The target, a bacterial glyoxalase/fosfomycin resistance/dioxygenase domain-containing protein: MARLSYVIKFVADMDRAVAFYSETFGFAVKMTSPFWSEVDTGETVLALHPASAENPAGSCQLGFNLDDLRGFYEAGKVTFTAPPKEQHGTLLARMLDCEGAQVSLSG

The starting design, a 77-residue minibinder: SNGVEKVNVTEEELERLYEEGNQDELEEIVERLAKEEAATGDYTHAEFFKRIHEAGALDLETAYKMALDILRKLRAQ

The two are predicted to dock like this:
């Protein structure tokens, strides 16, 4: 099974974005820093990340957690741009969706 | 000069790695700097680095800025 675990929004001004989402919707701020903030929307973490040339302000990257990421990789259903690797006790990968957008996978 | 503590990196070297697009080395430097920061009892960057990495959201510019931020903090102490 897969769960939408993160939506990563790239933002131009971290403090402004954190304040906006937390104040507008009443979401709890799980953590904040100049480099990464997390806002709790219940089932999915809204993550905020500084924009860059690679990831312009207003864009998003979807992140899914899979029960069996290795099995999903081996099934060969999608193009992987980064194969599964263990990092910090979590299996991580990246794939392309149907439009060529990067999608993060964990499991 | 004598063996003053420091992570074996300068701001100029960080900028050079950034201009070269060397994300892998910048990430390694961030990890080492975050460990040095954690040794002072401050886990801020270690936690955020882990979260960004776990989410698959790390990029070149973020690695550079994080390394620079930690280095400046450690040198101010």
């Amino acid at each position: 099974m897969a769960r939408l675990s993160y939506v990563i929004k790239f933002v131009a001004d971290m403090d402004r974005a954190v304040a906006f989402y937390s104040e507008t919707f009443g979401f709890a701020v799980k953590m904040t820093s100049p480099f990464w903030s997390e806002v709790d929307t219940g089932e999915t973490v809204l993550a905020l990340h500084p924009a860059s040339a690679e990831n312009p302000a207003g864009s998003c990257q979807l992140g899914f957690n899979l029960d069996d990421l290795r099995g999903f990789y081996e099934a060969g259903k999608v193009t992987f741009t980064a194969p599964p690797k263990e990092q910090h006790g979590t299996l991580l990968a990246r794939m392309l969706d149907c439009e060529g957008a990067q999608v993060s996978l964990s499991g | 000069s004598n063996g003053v503590e420091k992570v074996n990196v300068t701001e100029e070297e960080l900028e050079r790695l950034y201009e070269e697009g060397n994300q892998d080395e910048l990430e390694e430097i961030v990890e080492r700097l975050a460990k040095e920061e954690a040794a002072t009892g401050d886990y801020t960057h270690a936690e955020f680095f882990k979260r960004i990495h776990e989410a698959g959201a790390l990029d070149l510019e973020t690695a550079y800025k994080m390394a620079l931020d930690i280095l400046r903090k450690l040198r101010a102490q």

The site spans target strands bearing Y6, I8, W36, H49, R94 and S104, and neighbouring loops that include F35 and S52. The binder meets it with helix 3, helix 4 and the loop between them, positions 56 to 59. Every structure and outcome here is computed, not measured. Each trial mutates the parent sequence, meaning the best design so far, and only an improvement is carried forward.

## Trial 1: Positions 55 and 58

Binder A55 rests against target Y6 and W36, its backbone hydrogen-bonded to S104, while the backbone of binder L58 bonds to target R94. True or false: with A to T at position 55 and L to P at position 58, predicted binding weakens?

Prediction: False; it binds about as well. T55 keeps alanine's contacts, while P58 loses the backbone bond and only grazes target H49 and R94. That bond appears dispensable here.

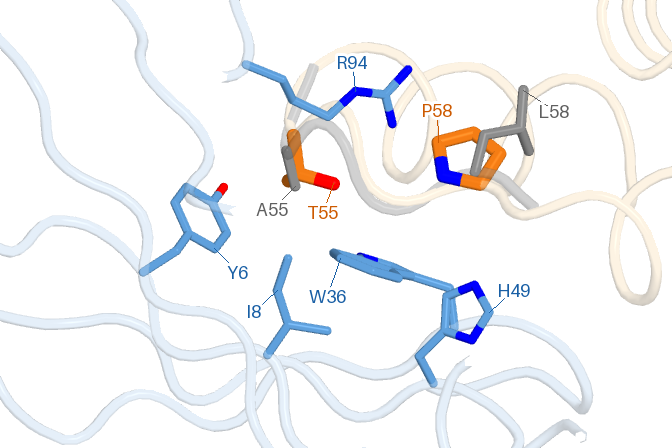
A to T at position 55 and L to P at position 58, with old side chains gray, new ones orange, and target Y6, I8, W36, H49 and R94 blue. In every panel, a dashed line is a polar contact in that particular model; the discussion ignores those that don't recur across predictions.

## Trial 2: Positions 55 and 62

Binder A55 lies on target Y6 and W36, and binder T62, in helix 4, on target H49. With A to S at position 55 and T to F at position 62, would the modelled complex be more or less stable?

Prediction: Less stable. No reliable binding arrangement emerges. Polar serine may suit the aromatic patch poorly, or phenylalanine may crowd target H49.

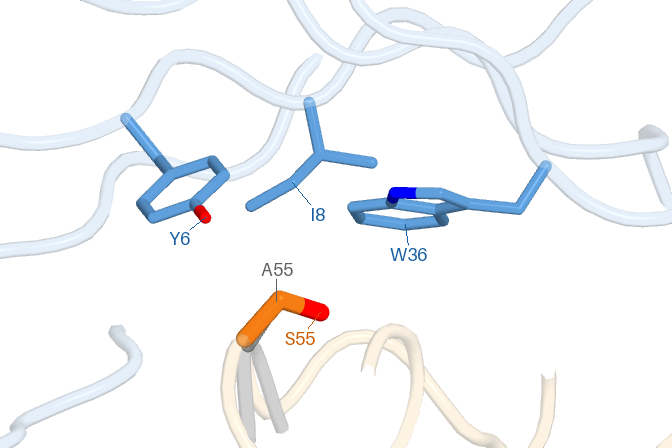
A to S at position 55, beside target Y6, I8 and W36.

## Trial 3: Position 45

Binder H45, in helix 3, just brushes target F35. Where does H to N at position 45 belong: predicted stronger binder, weaker binder, or no change?

Prediction: No change. Asparagine brushes the same ring. Although some contacts shift elsewhere, this side chain probably contributes little.

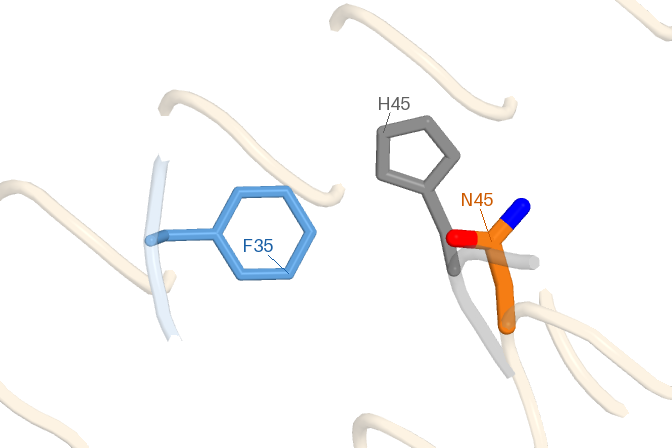
H to N at position 45, beside target F35.

## Trial 4: Positions 55 and 59

Binder A55 touches target Y6 and W36, and binder D59 hydrogen-bonds to target S52 and N55. True or false: A to F at position 55 with D to S at position 59 lowers predicted affinity?

Prediction: True; it binds less well. The binder cannot be placed with confidence. Phenylalanine may be too large for alanine's space, though losing the aspartate could also matter.

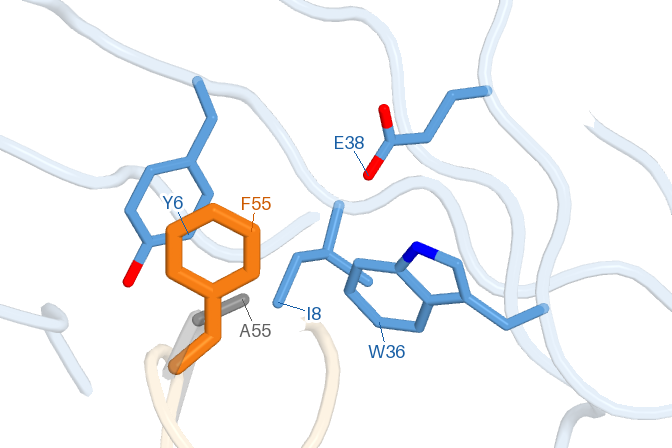
A to F at position 55, with target Y6, I8, W36 and E38.

## Trial 5: Positions 51 and 57

Binder R51, in helix 3, lies across target M31 and W36, forming a salt bridge with E38 near positively charged K30. Binder A57 touches target I8 and W36, its backbone bonded to H49. Would R to L at position 51 and A to S at position 57 make the modelled complex more or less stable?

Prediction: About equally stable. L51 keeps the packing and sheds both the attraction and the repulsion, which may offset each other. S57 trades target W36 for F10 and adds a side-chain hydrogen bond to H49.

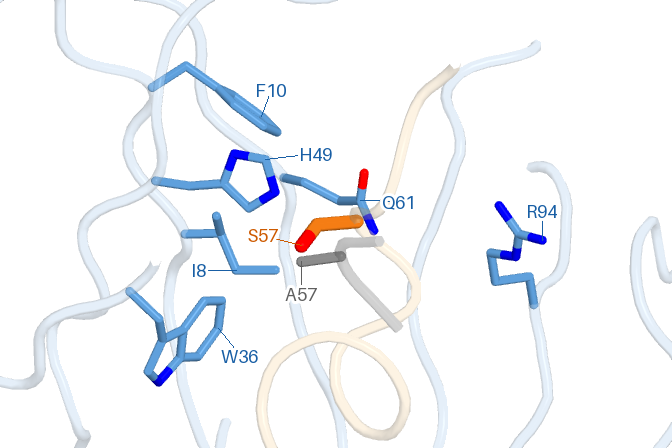
A to S at position 57, among target I8, F10, W36 and H49.

## Trial 6: Positions 56 and 59

The backbone of binder G56 bonds to target Q61, R94 and S104, and binder D59 bonds to target S52 and N55. Which bin fits G to L at position 56 with D to Y at position 59: predicted stronger, weaker, or no change?

Prediction: No change. Those bonds disappear, but L56 meets target I8 and W36, while Y59 lies against target F10, E54 and R94 and bonds to Q61. New packing seems to compensate for lost polar contacts.

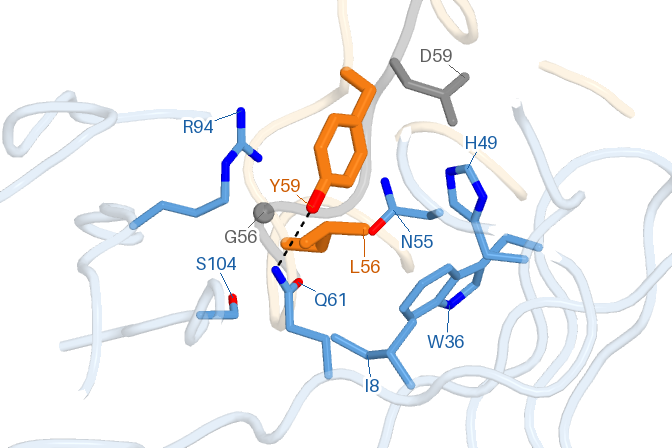
G to L at position 56 and D to Y at position 59, with target I8, W36, N55, Q61, R94 and S104.

## Trial 7: Positions 45 and 55

Binder H45 skims target F35, and binder A55 sits against target Y6 and W36. True or false: with H to A at position 45 and A to N at position 55, predicted binding falls below that of the parent sequence?

Prediction: True; it binds less well. There is no dependable structure to inspect. Since position 45 tolerates another substitution, suspicion falls on the larger, polar asparagine at 55, though neither mutation is isolated.

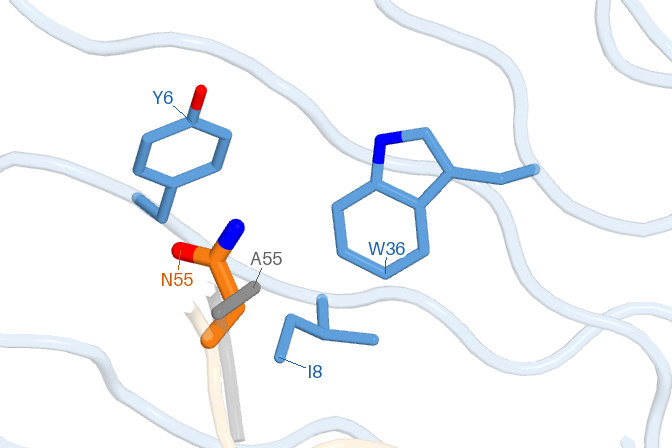
A to N at position 55, beside target Y6, I8 and W36.

## Trial 8: Positions 23 and 53

Binder Q23, in helix 2, has no lasting target contact, and binder H53, in helix 3, only grazes target Q87, H88 and L92. With Q to L at position 23 and H to I at position 53, would the modelled complex be more or less stable?

Prediction: More stable, and both mutations enter the parent sequence. I53 settles against target Q87, while L23 still lacks a steady partner. Closer packing by isoleucine is a plausible cause, but leucine might also help by supporting its helix.

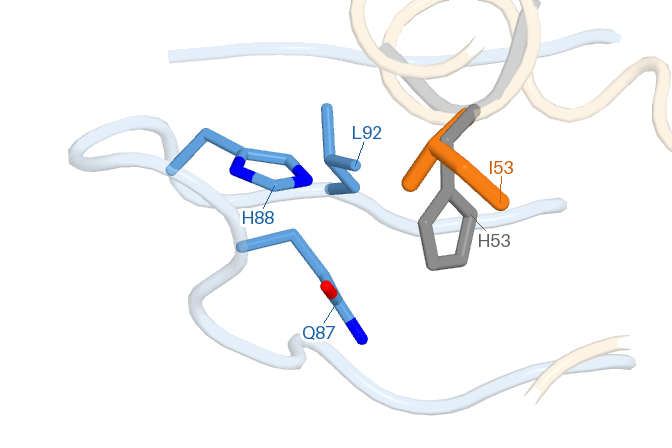
H to I at position 53, with target Q87, H88 and L92.

## Trial 9: Position 52

Binder I52, in helix 3, leans on target W36. Does I to L at position 52 give a predicted stronger binder, a weaker one, or no change?

Prediction: No change. Leucine meets the same ring, suggesting that hydrophobic bulk matters more here than where the side chain branches.

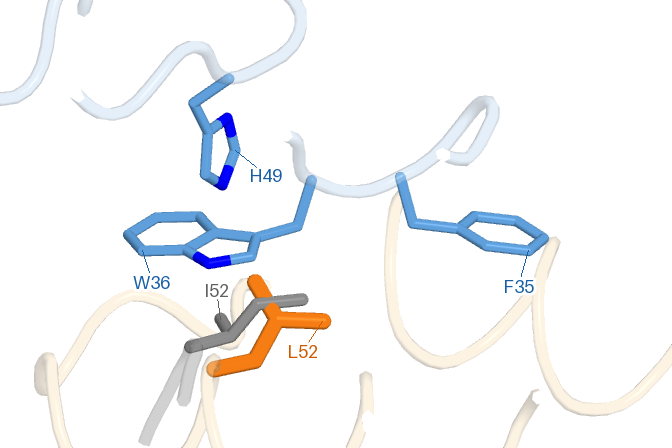
I to L at position 52, with target F35, W36 and H49.

## Trial 10: Position 62

Binder T62 now makes only glancing contact with target F35 and H49. True or false: T to D at position 62 weakens predicted binding?

Prediction: True, and by a large margin. No convincing placement survives. Aspartate probably brings a charge where the target's rings restrict access to water, so even a light contact can be selective.

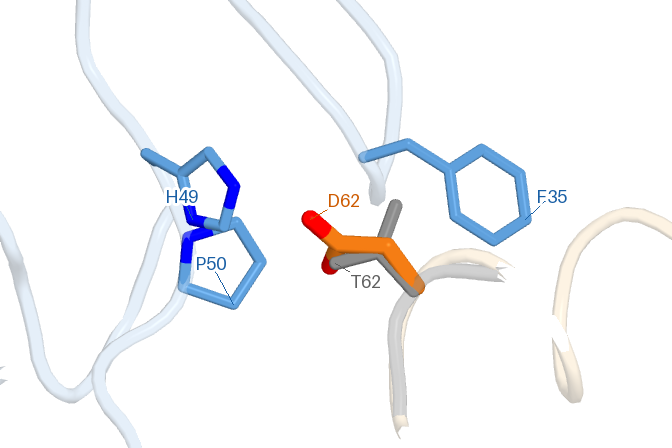
T to D at position 62, laid onto the parent sequence's pose, with target F35, H49 and P50.

## Trial 11: Positions 51 and 69

Binder R51 contacts target M31, W36 and E38, and binder D69, in helix 4, touches target F35. Would R to P at position 51 and D to Y at position 69 leave the modelled complex more or less stable?

Prediction: Less stable. P51 keeps the packing without the salt bridge, and Y69 finds no steady contact. The earlier leucine variant also lacks that bridge yet holds level, so helix strain from proline or the lost contact at 69 seems the likelier cause.

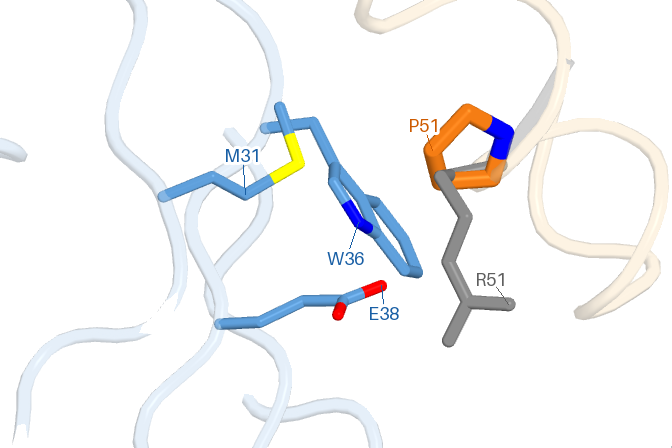
R to P at position 51, with target M31, W36 and E38.

## Trial 12: Positions 27 and 49

Binder E27, in helix 2, scarcely reaches target Q87, and binder F49, in helix 3, has no consistent target partner. How would you sort E to R at position 27 with F to I at position 49: predicted stronger, weaker, or no change?

Prediction: No change. Neither new residue engages the target steadily, which probably explains why even a charge reversal passes.

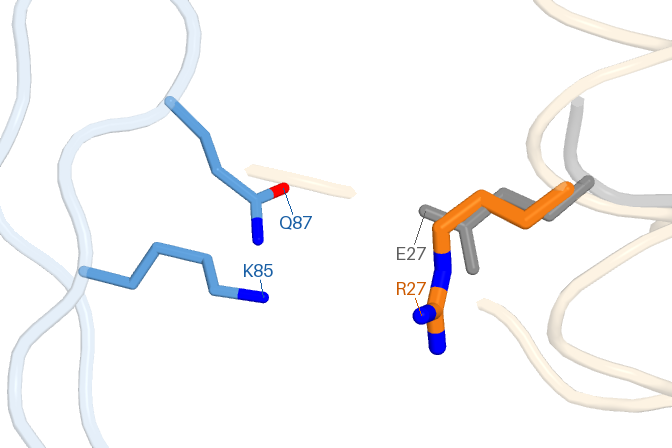
E to R at position 27, with target K85 and Q87.

## Trial 13: Position 55

Binder A55 still nestles against target Y6 and W36, its backbone bonded to S104. True or false: A to H at position 55 reduces predicted affinity?

Prediction: True; it binds less well. Histidine touches both rings but loses the backbone bond, and binder D69 leaves target F35. The extra bulk likely nudges the binder out of position.

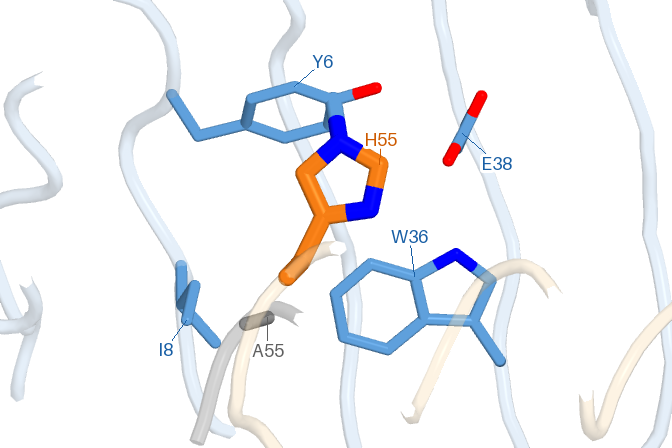
A to H at position 55, with target Y6, I8, W36 and E38.

## Trial 14: Position 48

Binder F48, in helix 3, presses against target M31, T32, S33 and W36. If F to A at position 48 went into the binder, would the modelled complex be more or less stable?

Prediction: Far more stable, and the mutation joins the parent sequence. A48 merely skims target S33, F35 and W36. Elsewhere, binder D59 gains a hydrogen bond to target S52 and packing against target E54, which also bonds to the backbone of binder L60. The large ring may have kept the binder from seating well, despite its own contacts.

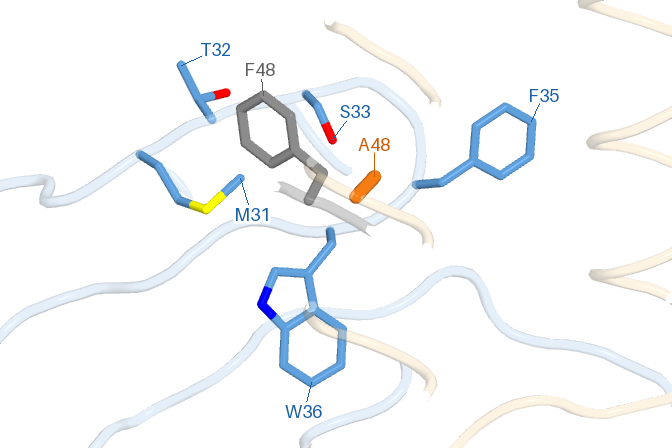
F to A at position 48, with target M31, T32, S33, F35 and W36.

## Trial 15: Positions 48 and 59

Binder A48 lightly touches target S33, F35 and W36, while binder D59 engages target S52, E54 and N55. Which bin takes A to M at position 48 with D to P at position 59: predicted stronger, weaker, or no change?

Prediction: A far weaker binder. Its position on the target becomes uncertain. Methionine may restore crowding, while proline cannot make aspartate's hydrogen bonds and may distort the loop.

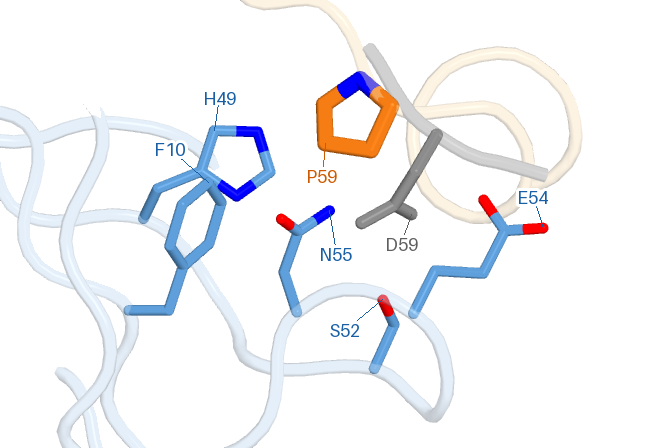
D to P at position 59, with target F10, H49, S52, E54 and N55.

## Trial 16: Positions 56 and 65

Binder G56 now bonds through its backbone to target Q61, and binder K65, in helix 4, grazes target F35. True or false: G to A at position 56 with K to R at position 65 weakens predicted binding?

Prediction: False; it binds better, and both mutations are kept. A56 rests on target S104, its backbone bonded to R94 and S104. R65 lies against target F35 and bonds to the backbone of A51. Alanine may steady the loop while arginine anchors helix 4, outweighing contacts lost elsewhere, but their contributions cannot be separated.

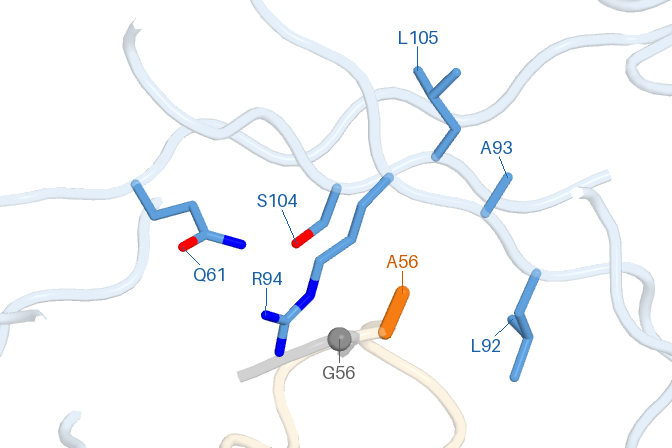
G to A at position 56, with target Q61, R94 and S104.

## Trial 17: Positions 59 and 61

Binder D59 bonds to target N55, near the like charge of target E54. Binder E61, in helix 4, touches target S52 and bonds to the backbone of A53. With D to L at position 59 and E to K at position 61, would the modelled complex be more or less stable?

Prediction: Far less stable. L59 reaches target F10, but K61 has no steady partner, and the binder's loop loses backbone bonds to target R94 and H49. The acidic pair probably helps align that loop, although the earlier tyrosine variant suggests D59 is sometimes replaceable.

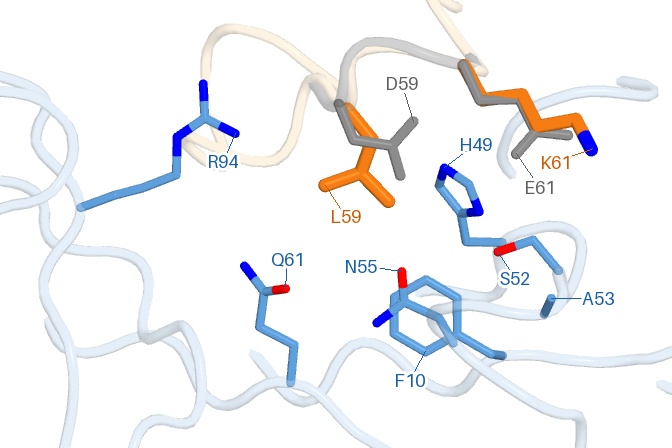
D to L at position 59 and E to K at position 61, with target F10, H49, S52, A53, N55 and R94.

## Trial 18: Positions 52 and 56

Binder I52 spans target F35 and W36, and binder A56 engages target R94 and S104. Where do I to A at position 52 and A to G at position 56 fall together: predicted stronger, weaker, or no change?

Prediction: A weaker binder. A52 reaches only target W36, and G56 bonds to target Q61 and R94 but loses S104. Both mutations remove packing, which plausibly explains the decline.

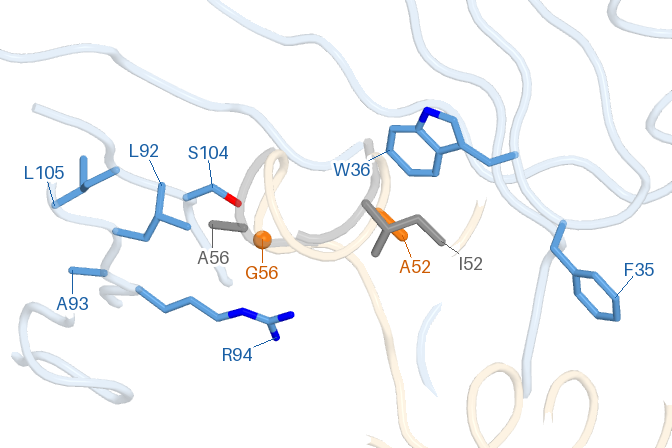
I to A at position 52 and A to G at position 56, with target F35, W36, R94 and S104.

## Trial 19: Positions 54 and 56

The binder's own E54, in helix 3, brushes target L92, and binder A56 bonds to target R94 and S104. True or false: E to L at position 54 with A to T at position 56 lowers predicted affinity?

Prediction: False; it binds about as well. L54 meets target H88, while T56 touches target L92 and hydrogen-bonds with Q61, A93, R94 and S104. The contacts alone do not explain why this richer network brings no gain.

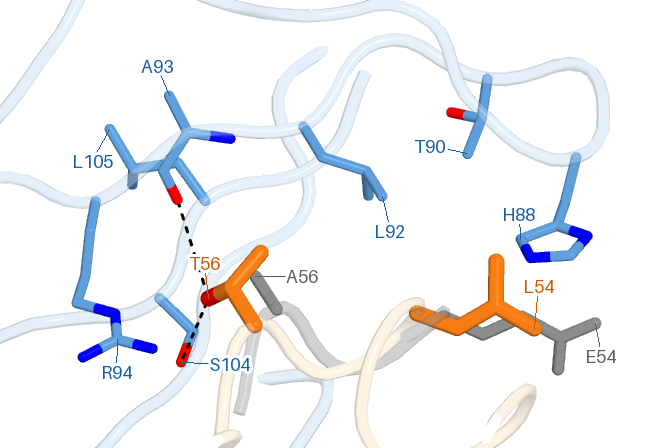
E to L at position 54 and A to T at position 56, with target H88, L92, A93, R94 and S104.

## What does this target want?

The best design overall: SNGVEKVNVTEEELERLYEEGNLDELEEIVERLAKEEAATGDYTHAEAFKRIIEAAALDLETAYRMALDILRKLRAQ

It carries Q to L at position 23, F to A at position 48, H to I at position 53, G to A at position 56 and K to R at position 65. It is predicted to bind far better than the start, with a confidently modelled interface.

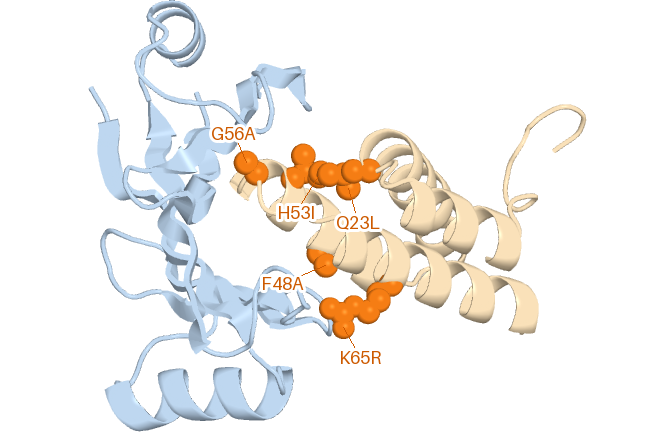
The whole final complex, with the target pale blue, the binder pale orange, and side chains that differ from the start as orange spheres.

The predictions favor a helix 3 that covers target Y6, F35 and W36 without crowding them. On the binder, that means alanine at 48, the clearest single gain, a compact alanine or perhaps threonine at 55, and isoleucine or leucine at 52. Arginine or leucine at 51 can cover target M31 and W36, and isoleucine at 53, favored as part of a pair, reaches target Q87.

In the binder's loop, they favor backbone hydrogen bonds to target H49, R94 and S104, with alanine or threonine at 56 and a small residue at 57. Beyond it, binder D59 and E61 supply hydrogen bonds to target N55 and A53, uncharged binder T62 sits on target H49, and binder R65, M66 and D69 gather around target F35. Binder D24 and E27 form salt bridges with target K85 in the final model, though no trial establishes their value.

The predictions argue against phenylalanine at binder position 48, large residues at 55 and aspartate at 62. On the less certain evidence of paired mutations, they also discourage proline at 51 or 59, trimming both 52 and 56, and replacing the acids at 59 and 61 together.